# Substitutions in a minibinder against a putative pre-16S rRNA nuclease

The target was a putative pre-16S rRNA nuclease from Chloroflexota.

Target sequence: MDNLSANFPGKLLGIDHGLKVIGFATCDRIGLIATPLAVHYRTSKREDFAFINTLIEKYEIAALVVGMPPRPPDFEGHSQSDTVRLWGQRLAGAVSIPVYFWDEGLTSVDAEELLRDTDQDVPERIDAHAAAVMLQSFLDALRDSGIDWPEQVTAIEE

Starting minibinder, 66 residues: SRELMRKIVLYSEQWIMFMEEGDLETDTGKFRVGDRKYRLDVIVLEPAPTLSEDGVYRITVTEIPV

In silico complex, binder last:
């Protein structure tokens, strides 16, 4: 029997952080299917977080899931994963619902492969699809693998 | 070499992303190409006007001892 539906918090917002664009996906209230939702062209960190709070209210989001990109193995420095971690920790301080990182299912190759099959050439749809692939992998892991939820991201001060 | 140039481009972009997110003016990273090691230094000359626009950066690559 599927335990996910009994204890699921509600709709999630999947977030694909990017330098210039942030992609969003959401799911149903019991966590079955992730779908692309929106993209946001970044302006400032504060304004970007305000936009996310509007989505939380509008779609009645219960938690945020931020995709964590892989770290290059031969680089000693700050990678995209370090950027996303810093951003996610600040986001956790800017919202009133839990934030989680998900790093097992980051599949930028899979997202590109899916979009190539549909012949998509609109950048906003690419980023939202990446968020949906990431969110779906999180939902599938909870359902199929029986993992516990990751630890909630701890906020940091500005 | 081609691999050196590819790594410079790739790591500069990730590095700039971190510097913009962290409000840093300078930062340093290291990487290898074959048996050689390099230091990548990035300096923000003009920060991006908005996060969806580009800033102006100086990028310096220096070969260093392994």
């Amino acid at each position: 029997m599927d335990n996910l539906s009994a204890n699921f918090p509600g709709k999630l917002l999947g977030i694909d952080h990017g330098l210039k664009v942030i992609g969003f996906a959401t799911c149903d209230r019991i966590g079955l299917i992730a779908t692309p939702l929106a993209v946001h062209y970044r302006t400032s960190k504060r304004e970007d977080f305000a936009f996310i709070n509007t989505l939380i209210e509008k779609y009645e989001i219960a938690a945020l899931v931020v995709g964590m990109p892989p770290r290059p193995p031969d680089f000693e420095g700050h990678s995209q994963s370090d950027t996303v971690r810093l951003w996610g920790q600040r986001l956790a301080g800017a919202v009133s619902i839990p934030v989680y990182f998900w790093d097992e299912g980051l599949t930028s190759v899979d997202a590109e492969e899916l979009l190539r099959d549909t012949d998509q050439d609109v950048p906003e749809r690419i980023d939202a699809h990446a968020a949906a692939v990431m969110l779906q992998s999180f939902l599938d892991a909870l359902r199929d693998s029986g993992i516990d939820w990751p630890e909630q991201v701890t906020a940091i001060e500005e | 070499s081609r691999e050196l140039m590819r790594k410079i481009v790739l790591y500069s972009e990730q590095w700039i992303m971190f510097m913009e997110e962290g409000d840093l003016e300078t930062d340093t990273g290291k990487f290898r190409v074959g048996d050689r090691k390099y230091r990548l230094d990035v300096i923000v000359l003009e920060p991006a006007p908005t996060l969806s626009e580009d800033g102006v950066y100086r990028i310096t690559v220096t070969e260093i001892p392994v």

Every structure and every verdict on binding came from computed predictions, and none from measurement.

1. The first mutant carried L10Q, which put a polar amide in place of a leucine in the binder's first helix. The starting design, serving as the template, could not be placed reliably on the target, so any partners of Leu10 were unknown. The mutant performed about equally in silico and was not kept. Gln10 formed no lasting contact with the target, which may explain the indifference.

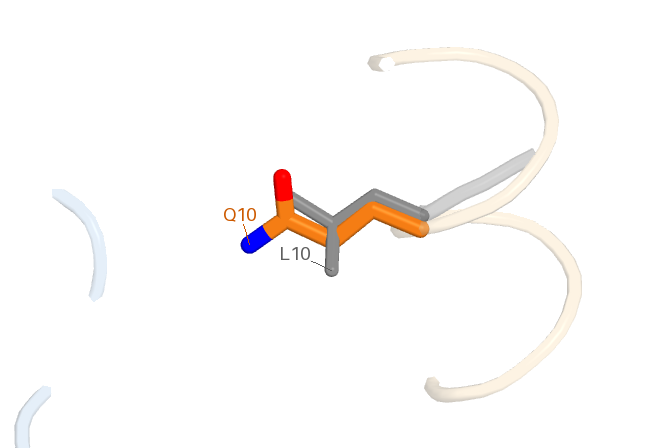
L10Q, with the old side chain in gray and the new in orange; target residues, otherwise blue, are too distant to be drawn. Here and below, any dashes link polar atoms that lie close in one sampled model; the discussion ignores those that don't recur across predictions.

2. D27N removed the charge from Asp27, a residue of the binder's first strand whose contacts were likewise undefined. This mutant was predicted to bind more weakly, and the template stayed. Its placement was also uncertain, so no contact could account for the loss.

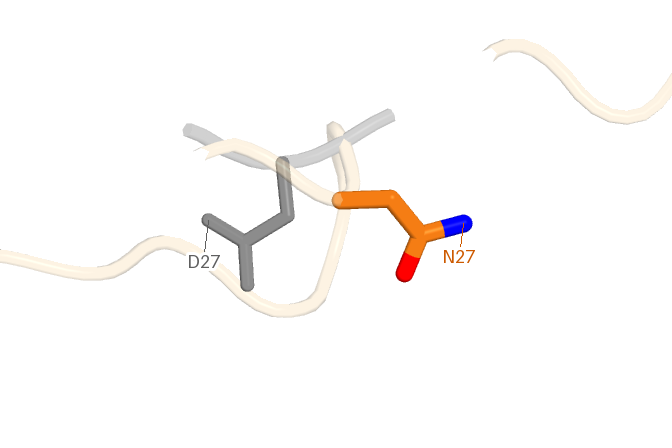
D27N, with the old binder overlaid on the new pose and no target residue near enough to draw.

3. F18D exchanged an aromatic ring in the binder's first helix, with no partners yet assigned, for a short carboxylate. It underperformed the template in silico and was dropped. Losing nonpolar surface was a plausible cause, although no dependable model of the complex supported that reading.

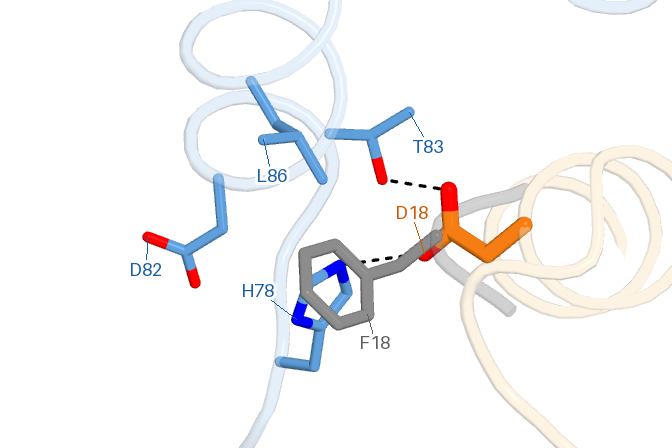
F18D beside target residues His78, Asp82, Thr83 and Leu86.

4. E21D shortened the binder's helical Glu21, whose partners were unknown, by one methylene group while keeping its charge. Predicted binding was essentially unchanged, and glutamate was retained. With neither design convincingly positioned, the tie said little about the preferred length.

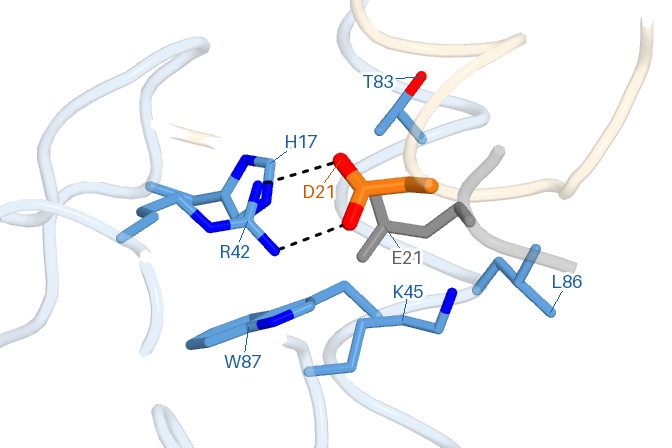
E21D among target residues His17, Arg42, Lys45, Thr83, Leu86 and Trp87.

5. L51Y placed a tyrosine in a binder loop, where Leu51 had no established contacts. The mutant matched the template in silico and was not carried forward. The larger aromatic side chain left the binding mode as unsettled as before.

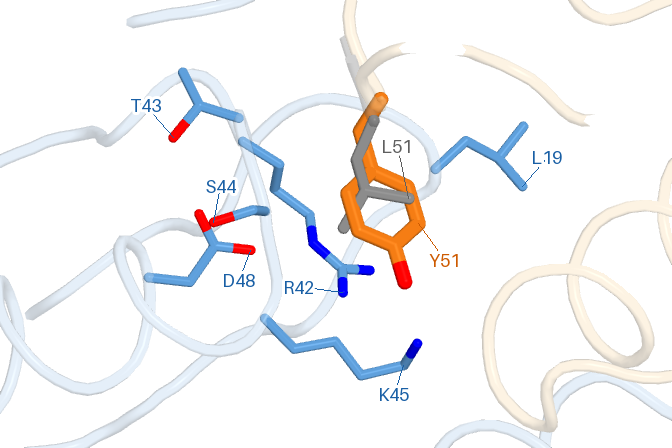
L51Y with target residues Leu19, Arg42, Thr43, Ser44, Lys45 and Asp48.

6. Y11H+E21Y altered two residues of the binder's first helix, neither with known partners, trading a phenol for an imidazole and an acid for a phenol. Weaker binding was predicted, so both were discarded. The complex remained poorly defined, and the cost could not be assigned to either substitution.

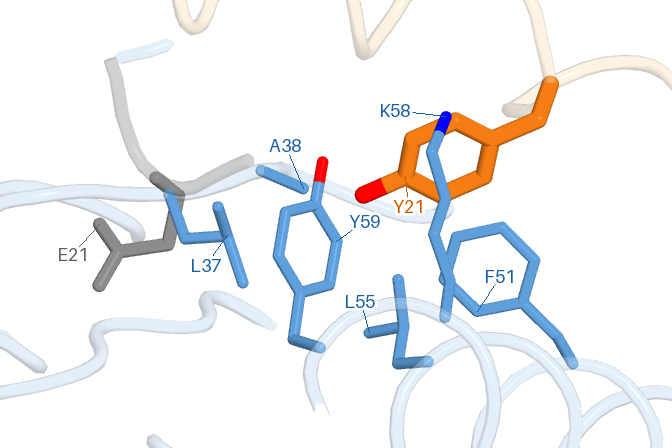
E21Y, with the old binder overlaid on the new pose, near target residues including Phe51, Leu55, Lys58 and Tyr59.

7. E53G stripped the side chain from Glu53, a binder loop residue with undetermined contacts. The mutant came out about level in silico, leaving the template in place. Removing a charge and allowing more backbone freedom produced no trustworthy placement.

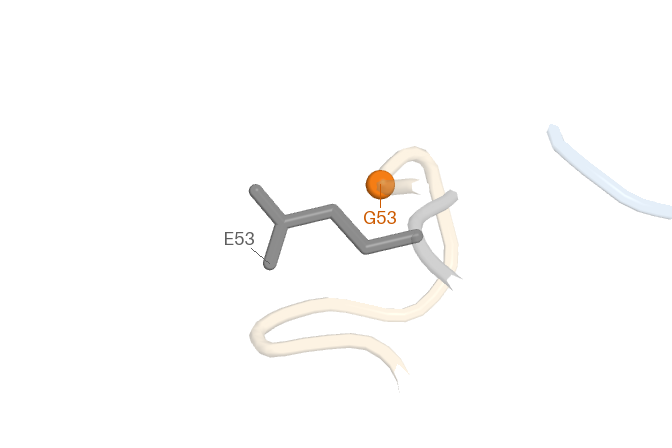
E53G, with no target residue close enough to appear.

8. F31E introduced an acid into the binder's first strand at Phe31, for which no target partner could be identified. The mutant underperformed in silico and was set aside. Its orientation was unresolved, so contacts offered no explanation, though glutamate generally suits a strand less well than phenylalanine does.

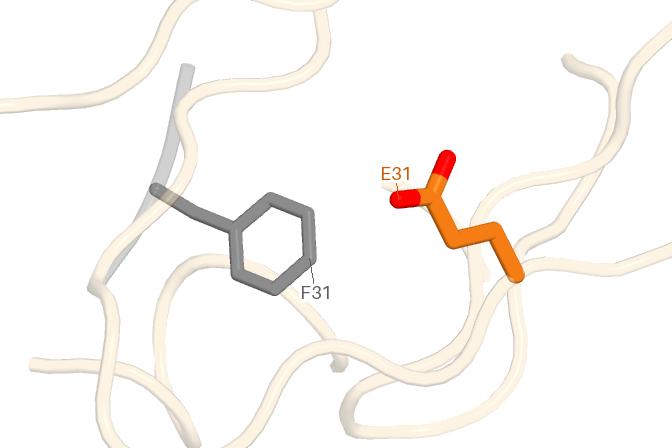
F31E, with the old binder superimposed on the new pose and no target residue in range.

9. E13Q+G22E neutralized one acid in the binder's first helix and added another where Gly22 had offered no side chain. Neither original residue had defined contacts. The mutant outperformed the starting design in silico and became the template. The binder now took a well-defined position, with its Glu22 resting against target Leu86 and forming a salt bridge to target Arg90, while its Gln13 had no persistent partner. The new charge pair was the likelier source of the gain, and replacing glycine may also have steadied the helix, but this mutant did not separate the two substitutions.

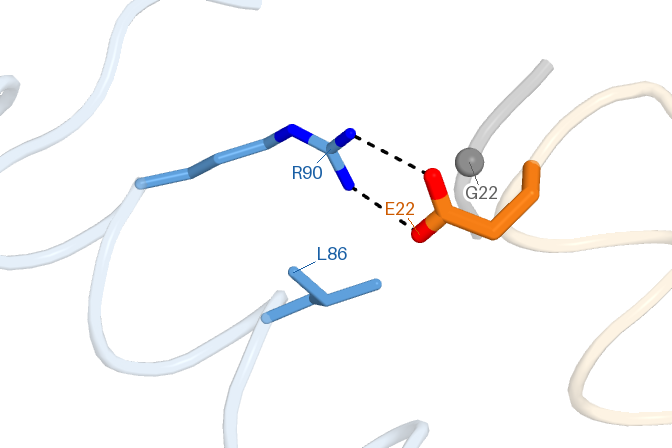
G22E beside target residues Leu86 and Arg90.

10. E21Y was next made alone. In the new template, binder Glu21 formed a salt bridge with target Arg42, made a backbone hydrogen bond to target Lys45, and lay against that lysine and target Thr83. The mutant was predicted to bind far more weakly and was rejected. It no longer had a reliable placement, suggesting that a bulky neutral ring could not stand in for a carboxylate beside two basic residues.

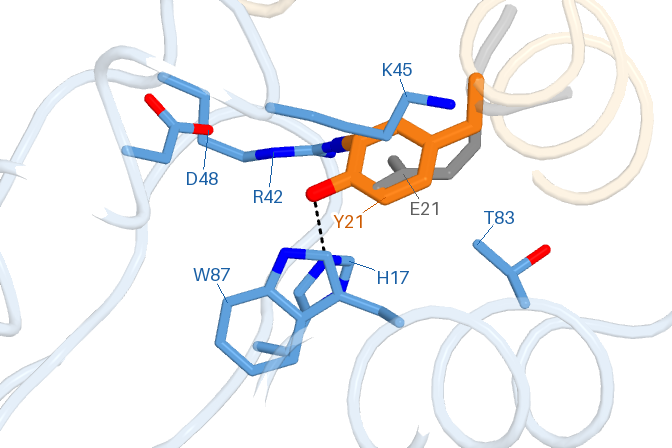
E21Y with target residues His17, Arg42, Lys45, Asp48, Thr83 and Trp87.

11. R6P+F18M changed two positions in the binder's first helix. Arg6 had no stable contact, whereas Phe18 nestled against target His78, Asp82, Thr83 and Leu86. In silico the pair underperformed by a wide margin, and the template stood. The binding mode became uncertain. Proline may have disturbed the helix, flexible methionine may have filled the ring's place poorly, or both effects may have contributed.

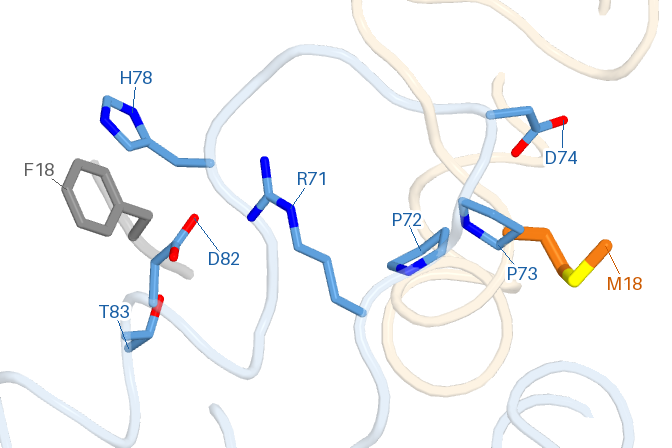
F18M, with the mutant overlaid on the earlier design's pose, near target residues including His78, Asp82 and Thr83.

12. K7H replaced the binder's helical Lys7, which formed a salt bridge with target Asp74. Predicted binding stayed about the same, and lysine remained in the template. His7 found no regular partner, and the hydrogen bond from binder Tyr11 to target Asp74 also disappeared. Both links therefore seemed dispensable, perhaps because water competes well for polar groups on a loop.

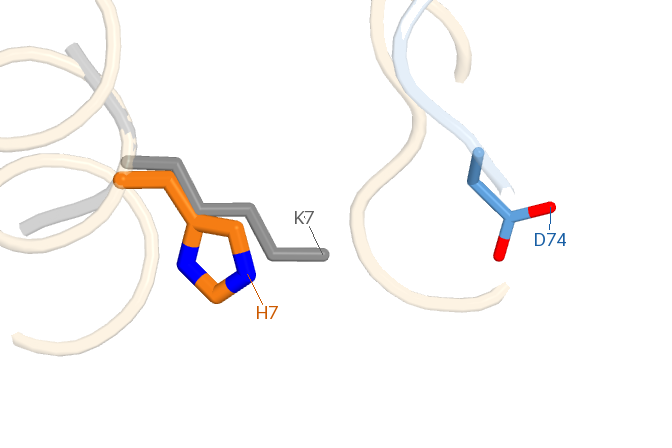
K7H beside target residue Asp74.

13. E22D shortened the binder acid that touched target Leu86 and paired with target Arg90. Binding was predicted to be weaker, so Glu22 was kept. The mutant could not be positioned with confidence. Because its charge was unchanged, the loss pointed to insufficient reach or to aspartate's poorer fit in a helix.

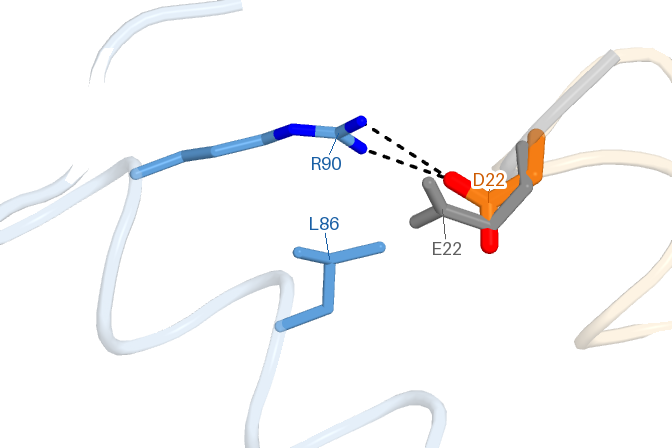
E22D with target residues Leu86 and Arg90.

14. R6F+D27K put an aromatic ring at the binder's unengaged Arg6 and reversed the charge of its strand residue Asp27, which hydrogen-bonded to target His78. The mutant underperformed in silico and went no further. No credible complex emerged. Disruption of the histidine contact would agree with the earlier setback from D27N, but a contribution from R6F could not be excluded.

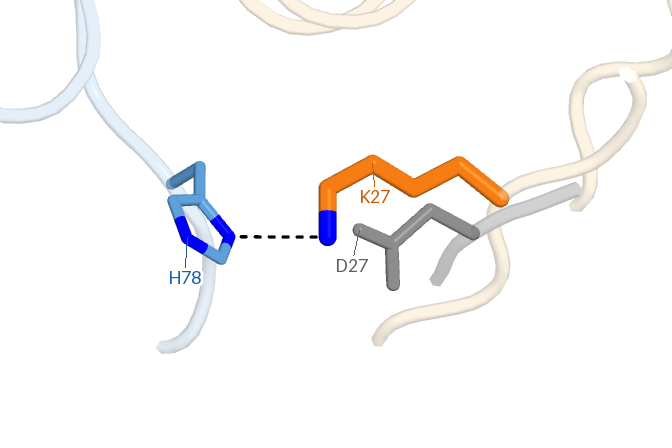
D27K beside target residue His78.

15. Q14E converted an amide in the binder's first helix into an acid of nearly the same shape. Gln14 lay against target Ser79 and Gln80 and hydrogen-bonded to the latter's backbone. The mutant was predicted to bind more tightly and became the template. Glu14 kept the same contacts, so they did not explain the gain by themselves. One possibility was that a carboxylate accepted the backbone hydrogen bond more strongly than a neutral amide.

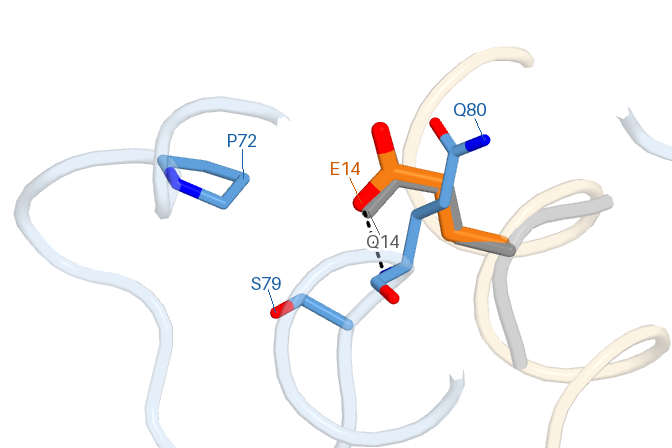
Q14E with target residues Pro72, Ser79 and Gln80.

16. E21F placed a wholly nonpolar ring at binder Glu21, which still paired with target Arg42 and touched target Lys45 and Thr83. This mutant greatly underperformed in silico and was discarded. Phe21 preserved the contacts with Lys45 and Thr83, including the backbone hydrogen bond, and also reached target Leu86, Trp87 and Arg90, but the salt bridge was gone. Together with E21Y, this suggested that the negative charge was worth more here than a broader contact surface.

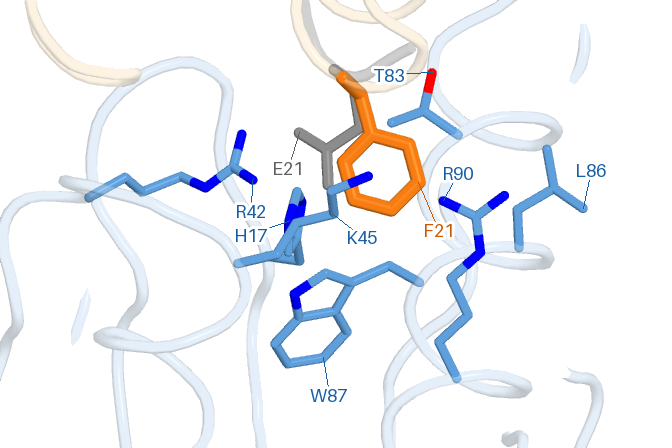
E21F among target residues including Arg42, Lys45, Thr83, Leu86, Trp87 and Arg90.

17. F18Q substituted a polar amide for the binder ring seated against target His78, Asp82, Thr83 and Leu86. Much weaker binding was predicted, and the template was unchanged. The mutant lost its defined position. Since glutamine is comfortable in helices, loss of the broad nonpolar face was the likely cause, consistent with the mutants that carried aspartate or methionine here.

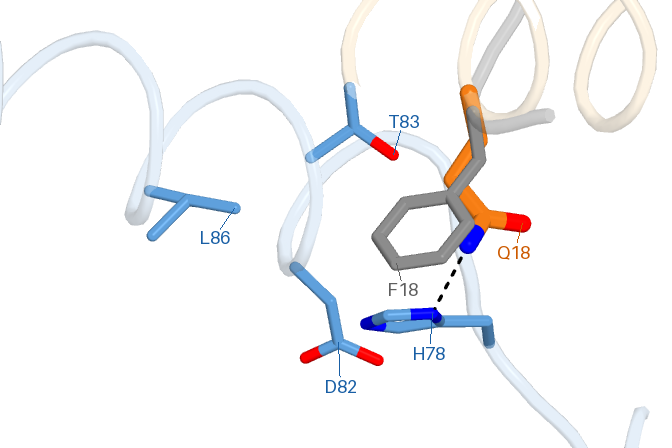
F18Q with target residues His78, Asp82, Thr83 and Leu86.

18. E22M exchanged binder Glu22, salt-bridged to target Arg90 in this template, for a long, uncharged side chain. The mutant was predicted to bind far more weakly and was not adopted. Its placement was unreliable. Methionine offered length and helix compatibility without charge, and aspartate had offered charge without those qualities, so the position appeared to need the combination found in glutamate.

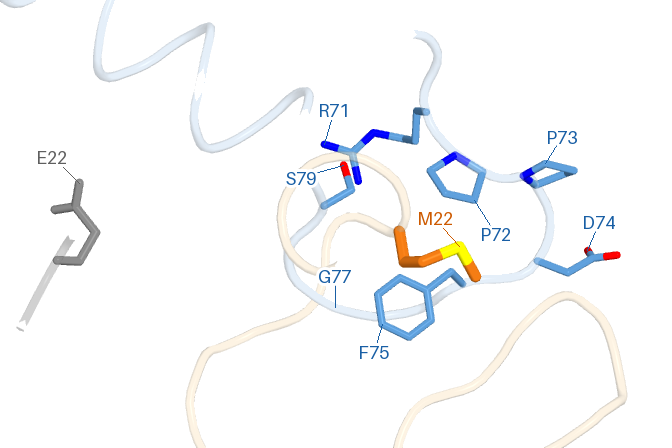
E22M, with the mutant overlaid on the earlier design's pose, near target residues including Pro72, Asp74, Phe75 and Ser79.

19. W15I put a smaller, branched side chain in place of the binder's helical Trp15, which leaned on target Phe75 and Gly77. The mutant outperformed the template in silico by a large margin and replaced it. Ile15 touched only Phe75, and binder Phe31 lost its own contact with that residue. These losses did not explain the improvement, although a compact hydrophobic group may have let the helix settle more easily against the target loop.

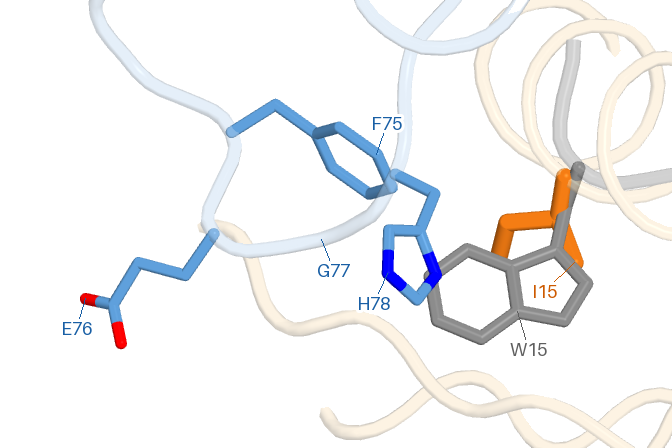
W15I beside target residues Phe75, Glu76, Gly77 and His78.

The best design overall carried E13Q+Q14E+W15I+G22E. It had a confidently modelled interface and was predicted to bind far more tightly than the starting design.

Final sequence: SRELMRKIVLYSQEIIMFMEEEDLETDTGKFRVGDRKYRLDVIVLEPAPTLSEDGVYRITVTEIPV

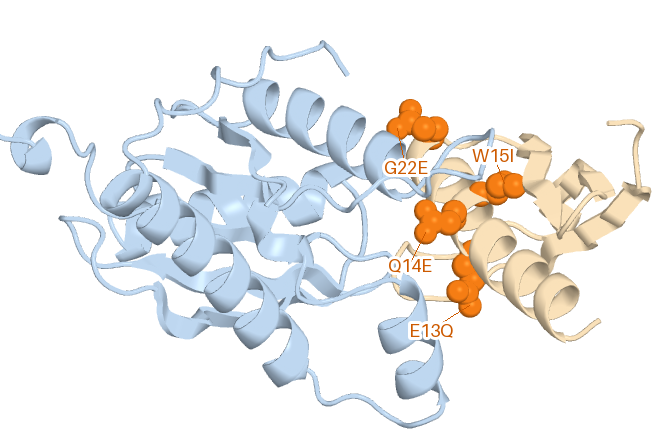
The final complex, with the target in pale blue, the binder in pale orange and the side chains that differ from the start as orange spheres.

Against this target, the predictions favored a binder helix with acids arranged around an aromatic anchor. That anchor was Phe18, set against target His78, Asp82, Thr83 and Leu86. Glutamate was preferred at binder position 21, facing target Arg42 and Lys45; at 22, reaching target Arg90; and at 14, meeting the backbone of target Gln80. At position 15, beside target Phe75, compact isoleucine was strongly preferred to tryptophan. Binder Gln13 was never tested alone and had no demonstrated role.

Other modelled contacts surrounded this core. Binder Met17 and Glu20 touched target Leu19, binder Lys30 and Lys37 engaged target Glu76, and binder Asp27 hydrogen-bonded to target His78. The binder loop from Thr50 to Ser52 ran along target Arg42 to Ser44, joined by backbone hydrogen bonds, while binder Asp54 paired with target Lys20. None of these was probed alone in a well-defined complex. The polar links to target Asp74 could be lost at little predicted cost.

The predictions argued against aromatic rings at binder position 21, a shorter or uncharged residue at 22, and polar replacements for Phe18. Less firmly, they also disfavored removing the acid at 27 or putting proline in the helix. Overall, they rewarded side chains of suitable charge, reach and size over those that simply touched more of the target.